Redesigning a minibinder for a bacterial methyltransferase

The target was a bacterial methylated-DNA--protein-cysteine methyltransferase.

Target sequence: MGIAEDDGQIAHVFFEKDSPSVGDEDGEAPVLQEAFQQLNAYFQGRLKTFSLPLCLKGTVFQHKVWQATLQCPYGRTTTYKDLAVYINNPKASRAVGLALNKNPLPIFIPCHRVLGRYGDLTGYRGGLALKETLLQWERGKYS

Starting binder: MRKELLELLEEAIEILKKKGASKSYIKIAKRNFRKFIRENEENKSPEEIEIMIELYFYFFLALL

Predicted complex (target, then binder):
Amino acid sequence: MGIAEDDGQIAHVFFEKDSPSVGDEDGEAPVLQEAFQQLNAYFQGRLKTFSLPLCLKGTVFQHKVWQATLQCPYGRTTTYKDLAVYINNPKASRAVGLALNKNPLPIFIPCHRVLGRYGDLTGYRGGLALKETLLQWERGKYS
Amino acid sequence: MRKELLELLEEAIEILKKKGASKSYIKIAKRNFRKFIRENEENKSPEEIEIMIELYFYFFLALL
Repeated sequence: MGIAEDDGQIAHVFFEKDSPSVGDEDGEAPVLQEAFQQLNAYFQGRLKTFSLPLCLKGTVFQHKVWQATLQCPYGRTTTYKDLAVYINNPKASRAVGLALNKNPLPIFIPCHRVLGRYGDLTGYRGGLALKETLLQWERGKYS
Repeated sequence: MRKELLELLEEAIEILKKKGASKSYIKIAKRNFRKFIRENEENKSPEEIEIMIELYFYFFLALL
């Protein structure tokens, strides 16, 4: 299961100067509350665009891929090839896939919306069943 | 709360512990997972809730 992903890439929270730690606010850390609220709204169909203030660590290439992925709207899909073209590196489809596999915040950076050329799922950090379910929610439940 | 969802919650919490989450962070995560399950179990299938727990887990892991 992709839950145990551990690649050494960890997202920094935008409010890191007030970051949660041992002894910090019990269930009251502002960024955790906001993340919880937005995720709950997403699953209830009330939220289609996340606005979490997150600072992500990654290479320049990874950032380009993640930023391009953020442009894919709720209920829509794109391809690894189209993303590679979008970032002006049209031969880099496999490297795009690797960068999406390193995505530190699935759903917020919507890598589940990125498919192979023929609509094949091909890969997802949380597994293909999770990717398929997320697509079903966006296409059939909330579109 | 349904028993299978409690078992899934416990599994997710153990993974956070293995990844070095503090006791305070674990307490926050448990509270939010339980609240989420309670708010959705009447309107979502167990499969849907399992997926949502996995996604909440990714967020809590990323915020460590």

All structures here were modeled, so every effect on binding is a prediction rather than a measurement.

The first step made the binder replacements Leu55→Asn + Tyr56→Trp, and predicted association was disfavored relative to the start. Leu55 had rested against the target's Phe43, Ile107, Leu130 and Leu134, while Tyr56 had hydrogen-bonded to the target's backbone. The variant could not be placed reliably. A polar amide may have suited that greasy patch poorly, or tryptophan may have been too bulky. The starting design remained the current lead.

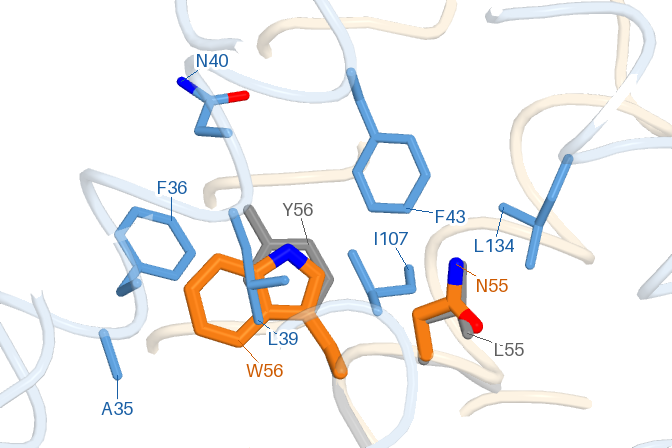
Leu55→Asn + Tyr56→Trp overlaid on the earlier pose, with old side chains gray, new ones orange, and target residues including Phe36, Phe43 and Ile107 blue. In every panel, a dashed line is a polar contact in that particular model; only those that persist from model to model count as bonds in the text.

Predicted binding after Tyr58→Phe + Ala62→Ser was stronger, and both were kept. The binder shifted, and ring 58 traded its hydrogen bond to the target's Gly126 backbone for added packing against Tyr124 and Leu130. Residue 62 moved from the target's Leu105 to Pro106 and gained a backbone hydrogen bond with Arg125. Either replacement could have been responsible.

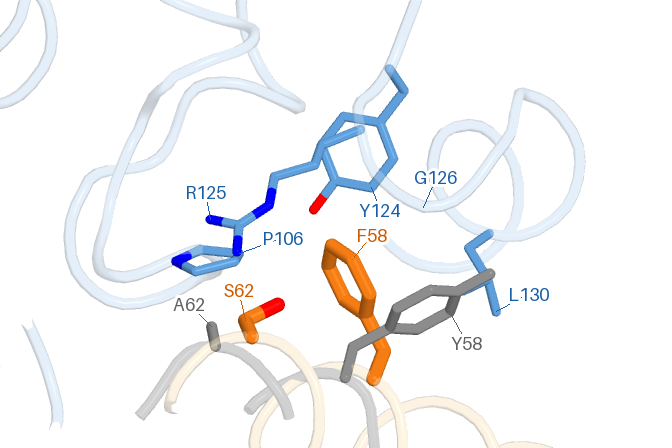
Tyr58→Phe + Ala62→Ser beside the target's Pro106, Tyr124, Arg125, Gly126 and Leu130.

Carrying Lys27→His + Phe36→Leu, the binder was expected to attach about as firmly as the current lead, which stayed. His27 reached the target's Asp24, where lysine had lacked a steady partner, but Leu36 lost the target's Phe43 and only grazed its Asn40. The gain and loss may have canceled.

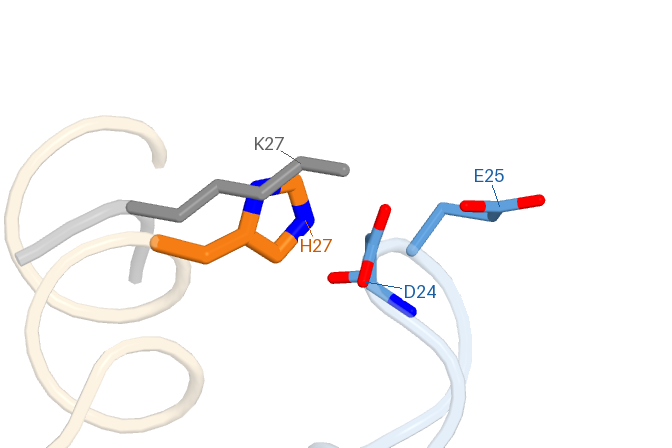
Lys27→His near the target's Asp24 and Glu25.

With Ile28→Phe + Phe59→Val, modeled association was favored, making this the current lead. Phe28 kept isoleucine's contacts with the target's Leu32 and Phe36 and added Glu28 and Gln33. Val59 still met the target's Phe36 and Leu39 but exchanged Phe108 for Ile107. The new ring plausibly covered the target helix better, though valine may also have eased the fit.

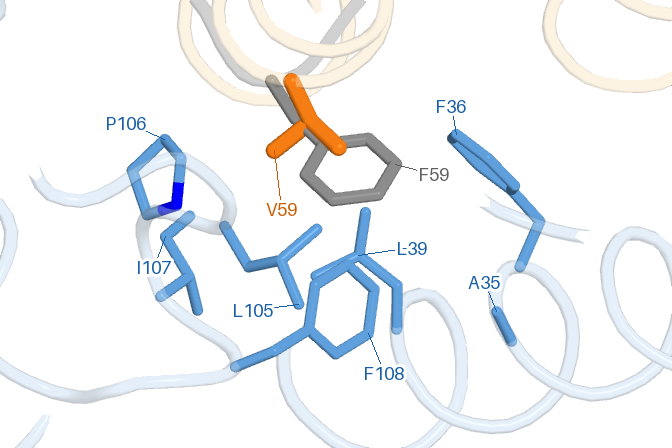
Phe59→Val among the target's Phe36, Leu39, Ile107 and Phe108.

Computed binding after Glu39→Arg was weaker, so glutamate stayed. It had hydrogen-bonded to the target's Asn40, whereas arginine merely brushed that residue and Gln44. A carboxylate accepts hydrogen bonds and an arginine side chain donates them, which may explain the loss.

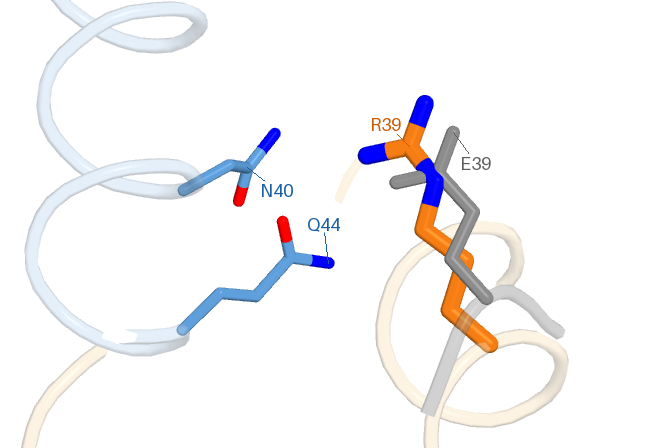
Glu39→Arg beside the target's Asn40 and Gln44.

Carrying Asn32→Thr + Glu48→Pro + Ser62→Asp, the binder was predicted to attach far less firmly, and all three were dropped. The old residues had lain by the target's Phe36, Tyr142 and Pro106, respectively, but the variant had no trustworthy placement to compare. Proline may have disturbed the binder's third helix, or aspartate's charge may have been costly beside the target's nonpolar Pro106.

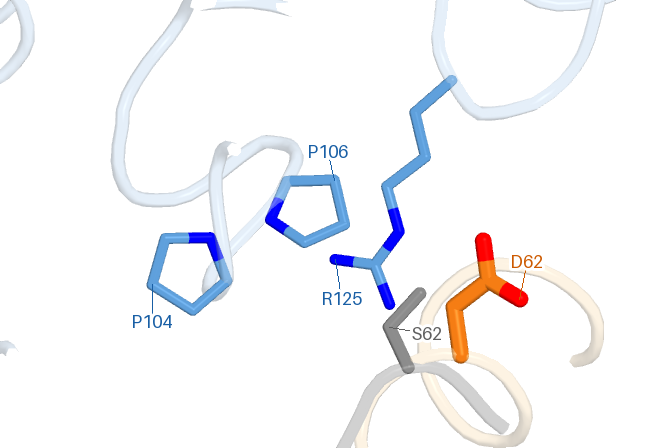
Ser62→Asp overlaid on the earlier pose, near the target's Pro104, Pro106 and Arg125.

The next step, Phe28→Ile + Ser62→Ala, restored two starting residues, and predicted association was disfavored. Isoleucine lost the ring's contact with the target's Gln33, while alanine met the target's Pro106 just as serine had. That hinted at the value of the larger side chain at 28 without isolating it. Phe28 and Ser62 stayed.

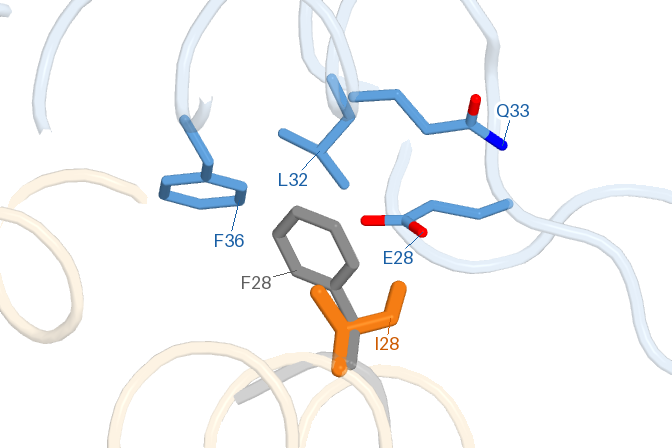
Phe28→Ile against the target's Glu28, Leu32, Gln33 and Phe36.

Modeled binding after Glu54→Asp + Leu63→Phe + Leu64→Lys was weaker, and the set was discarded. The shorter Asp54 nearly lost the target's Leu130. Yet Phe63 added the target's Leu32, Leu105 and Phe108 to leucine's contacts, and Lys64 found a partner in the target's His12. Touching more of the target was not enough, and the contacts did not clearly explain why.

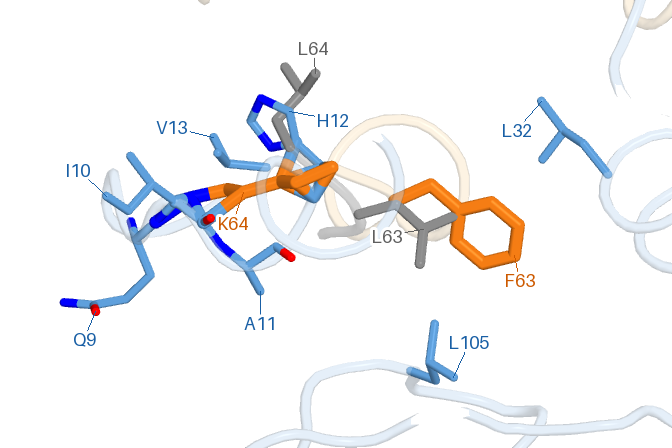
Leu63→Phe + Leu64→Lys near the target's His12, Leu32 and Leu105.

Carrying Leu55→Val alone, the binder was expected to attach more firmly, and it became the current lead. Valine stayed on the target's Phe43, left Leu130 and Leu134, and picked up Ile107. Elsewhere, the binder's Asn40 gained a hydrogen bond to the target's Asn40. A smaller side chain that was still hydrophobic may have let the helices settle together better.

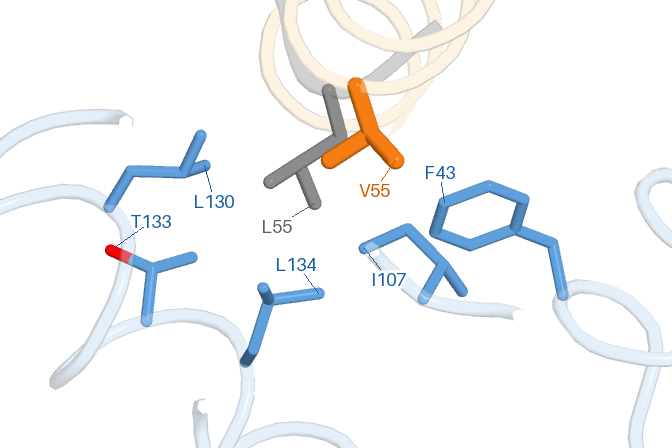
Leu55→Val among the target's Phe43, Ile107, Leu130 and Leu134.

For Arg31→His + Glu47→Met + Met52→Val, computed association was on par with the current lead, so none was adopted. Neither residue at 31 made a steady contact, and Met47 only skimmed the target's Tyr142, where glutamate had packed. Val52 preserved methionine's contacts with the target's Phe43 and Trp137, suggesting some freedom in size there.

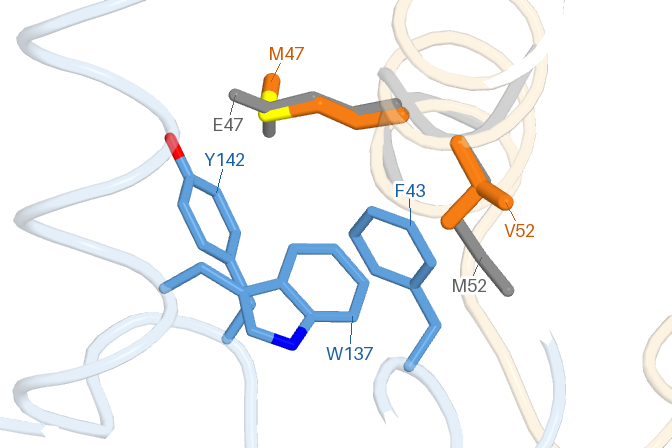
Met52→Val + Glu47→Met beside the target's Phe43, Trp137 and Tyr142.

Predicted binding after Asn32→Gln + Ile51→Phe + Phe57→Glu was stronger, and all three went forward. Ile51 had touched the target's Thr133, Trp137 and Tyr142. Phenylalanine gave up Tyr142 but added Phe43, Leu130 and Leu134, perhaps filling room left by the earlier shortening of binder residue 55. The longer Gln32 settled against the target's Phe36, while position 57 had no stable contact either way. The ring was a plausible contributor, though it was never tested alone.

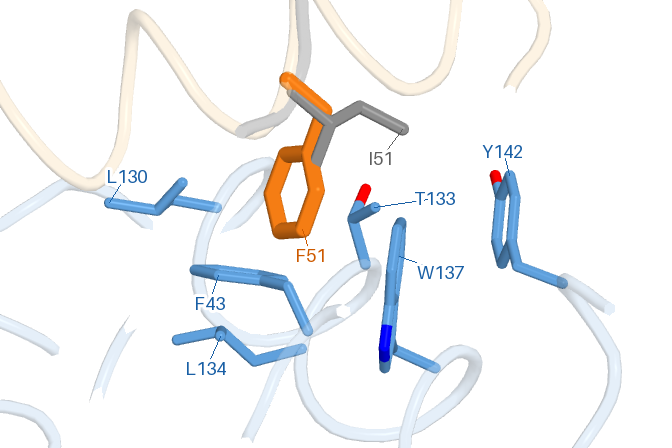
Ile51→Phe among the target's Phe43, Leu130, Thr133, Leu134 and Trp137.

Carrying Phe36→Tyr, the binder was predicted to hold less firmly, and the replacement was rejected. Tyrosine lay against the target's Asn40 and Phe43, where phenylalanine had only grazed Asn40. The added contact did not explain the decline, although partly burying a hydroxyl can carry a cost.

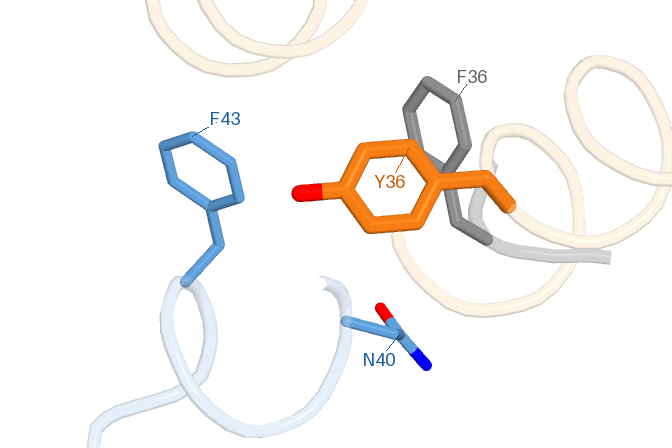
The binder's Phe36→Tyr beside the target's Asn40 and Phe43.

With Gln32→Ile + Asn40→Leu + Val55→Ile, modeled association was strongly disfavored, and the current lead stood. Ile32 still met the target's Phe36. Leu40 touched the target's Gln44 but could not keep the hydrogen bond to its Asn40. Ile55 extended to the target's Leu130 and Leu134, already covered by the binder's Phe51. Both the lost bond and crowding may have mattered.

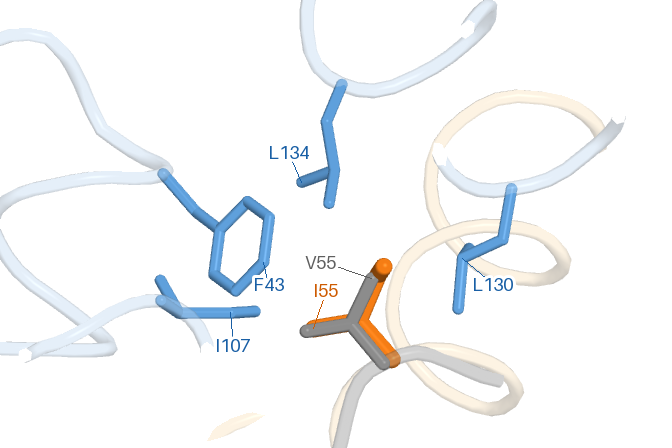
Val55→Ile among the target's Phe43, Ile107, Leu130 and Leu134.

Computed binding after Phe58→Asp + Leu64→Met was weaker, and neither was kept. Asp58 formed a salt bridge with the target's Arg125 but surrendered the ring's broad packing across that loop, Pro106 and Leu130. Met64 lost a faint contact with the target's Lys17. The charge pair probably could not repay the lost nonpolar surface.

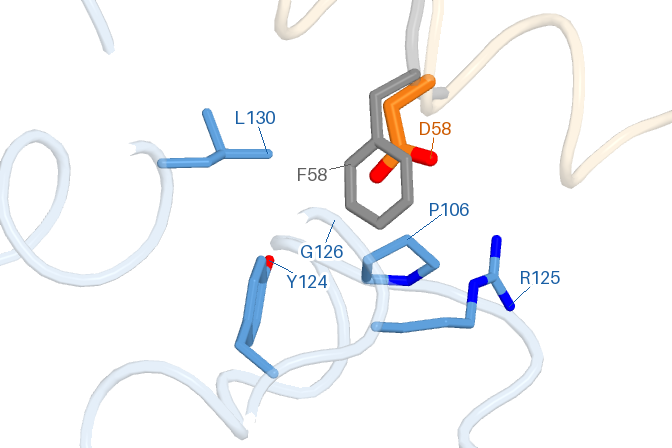
Phe58→Asp beside the target's Pro106, Tyr124, Arg125, Gly126 and Leu130.

Carrying Ser22→Asn + Glu48→Tyr, the binder was expected to attach less firmly, so the pair was set aside. Position 22 had no lasting contact in either form. Tyr48 retained the target's Trp137 and Tyr142 and added a hydrogen bond to its Phe43 backbone. However, the bond between the two chains' Asn40 residues disappeared, which may have outweighed that gain.

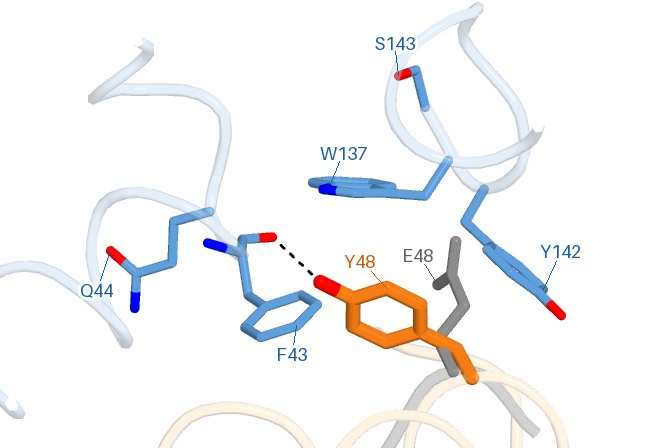
Glu48→Tyr near the target's Phe43, Trp137 and Tyr142.

For Phe36→Met + Lys44→Phe, predicted association was favored, and both were kept. Met36, like the ring before it, hardly reached the target's Asn40. Lys44 had made only glancing contacts, but Phe44 nestled against the target's Gln44, Trp137, Lys141 and Tyr142. The binder's Glu48 also gained a salt bridge to that Lys141, although its Tyr56 lost a hydrogen bond. Exchanging a positive charge for a ring beside a target lysine seemed the likelier cause, but the step did not separate the replacements.

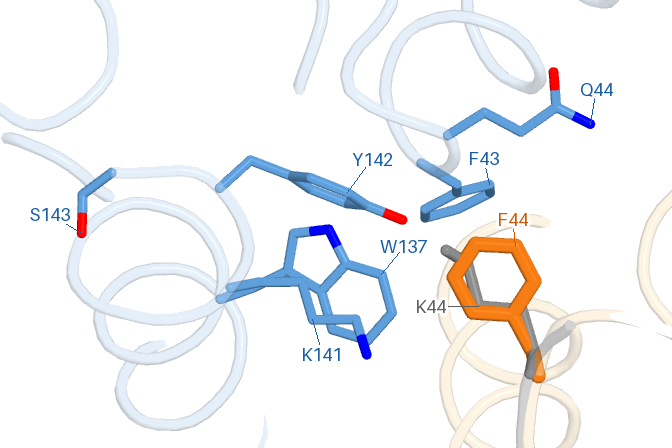
Lys44→Phe among the target's Gln44, Trp137, Lys141 and Tyr142.

That design was the best overall, with a confidently modeled interface and far better predicted binding than the start. It carried Ile28→Phe + Asn32→Gln + Phe36→Met + Lys44→Phe + Ile51→Phe + Leu55→Val + Phe57→Glu + Tyr58→Phe + Phe59→Val + Ala62→Ser.

Final binder: MRKELLELLEEAIEILKKKGASKSYIKFAKRQFRKMIRENEENFSPEEIEFMIEVYEFVFLSLL

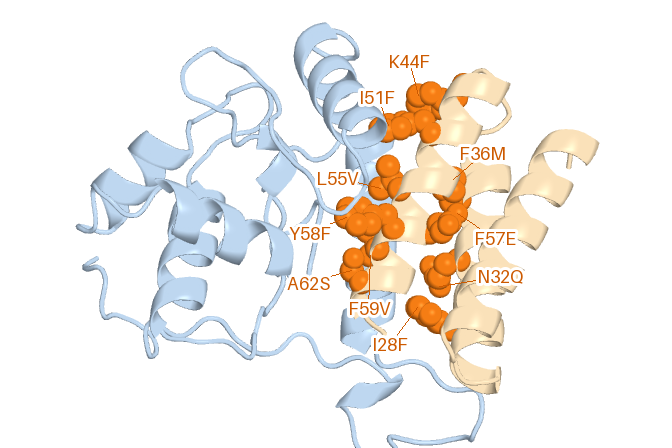
The whole final complex, with the target pale blue, the binder pale orange and side chains that differ from the start as orange spheres.

For this target, the predictions favor aromatic rings around a compact hydrophobic center. On the binder, that means Phe28 against the target's Leu32 and Phe36, Phe44 and Phe51 around its Trp137, and Phe58 over its Pro106 and Arg125 loops. Between them, the models favor a small valine at binder position 55, the one gain traced to a single replacement, alongside Met52, Tyr56 and Val59 on the target helix bearing Phe36 and Phe43.

They also favor polar partners at the edges: binder Glu39 and Asn40 for the target's Asn40, binder Glu48 for its Lys141, and binder Ser62 for its Arg125. They disfavor arginine at binder position 39 and tyrosine at 36. Less certainly, since these came in groups, they argue against asparagine or isoleucine at 55, aspartate at 58 or 62, leucine at 40, and proline or tyrosine at 48.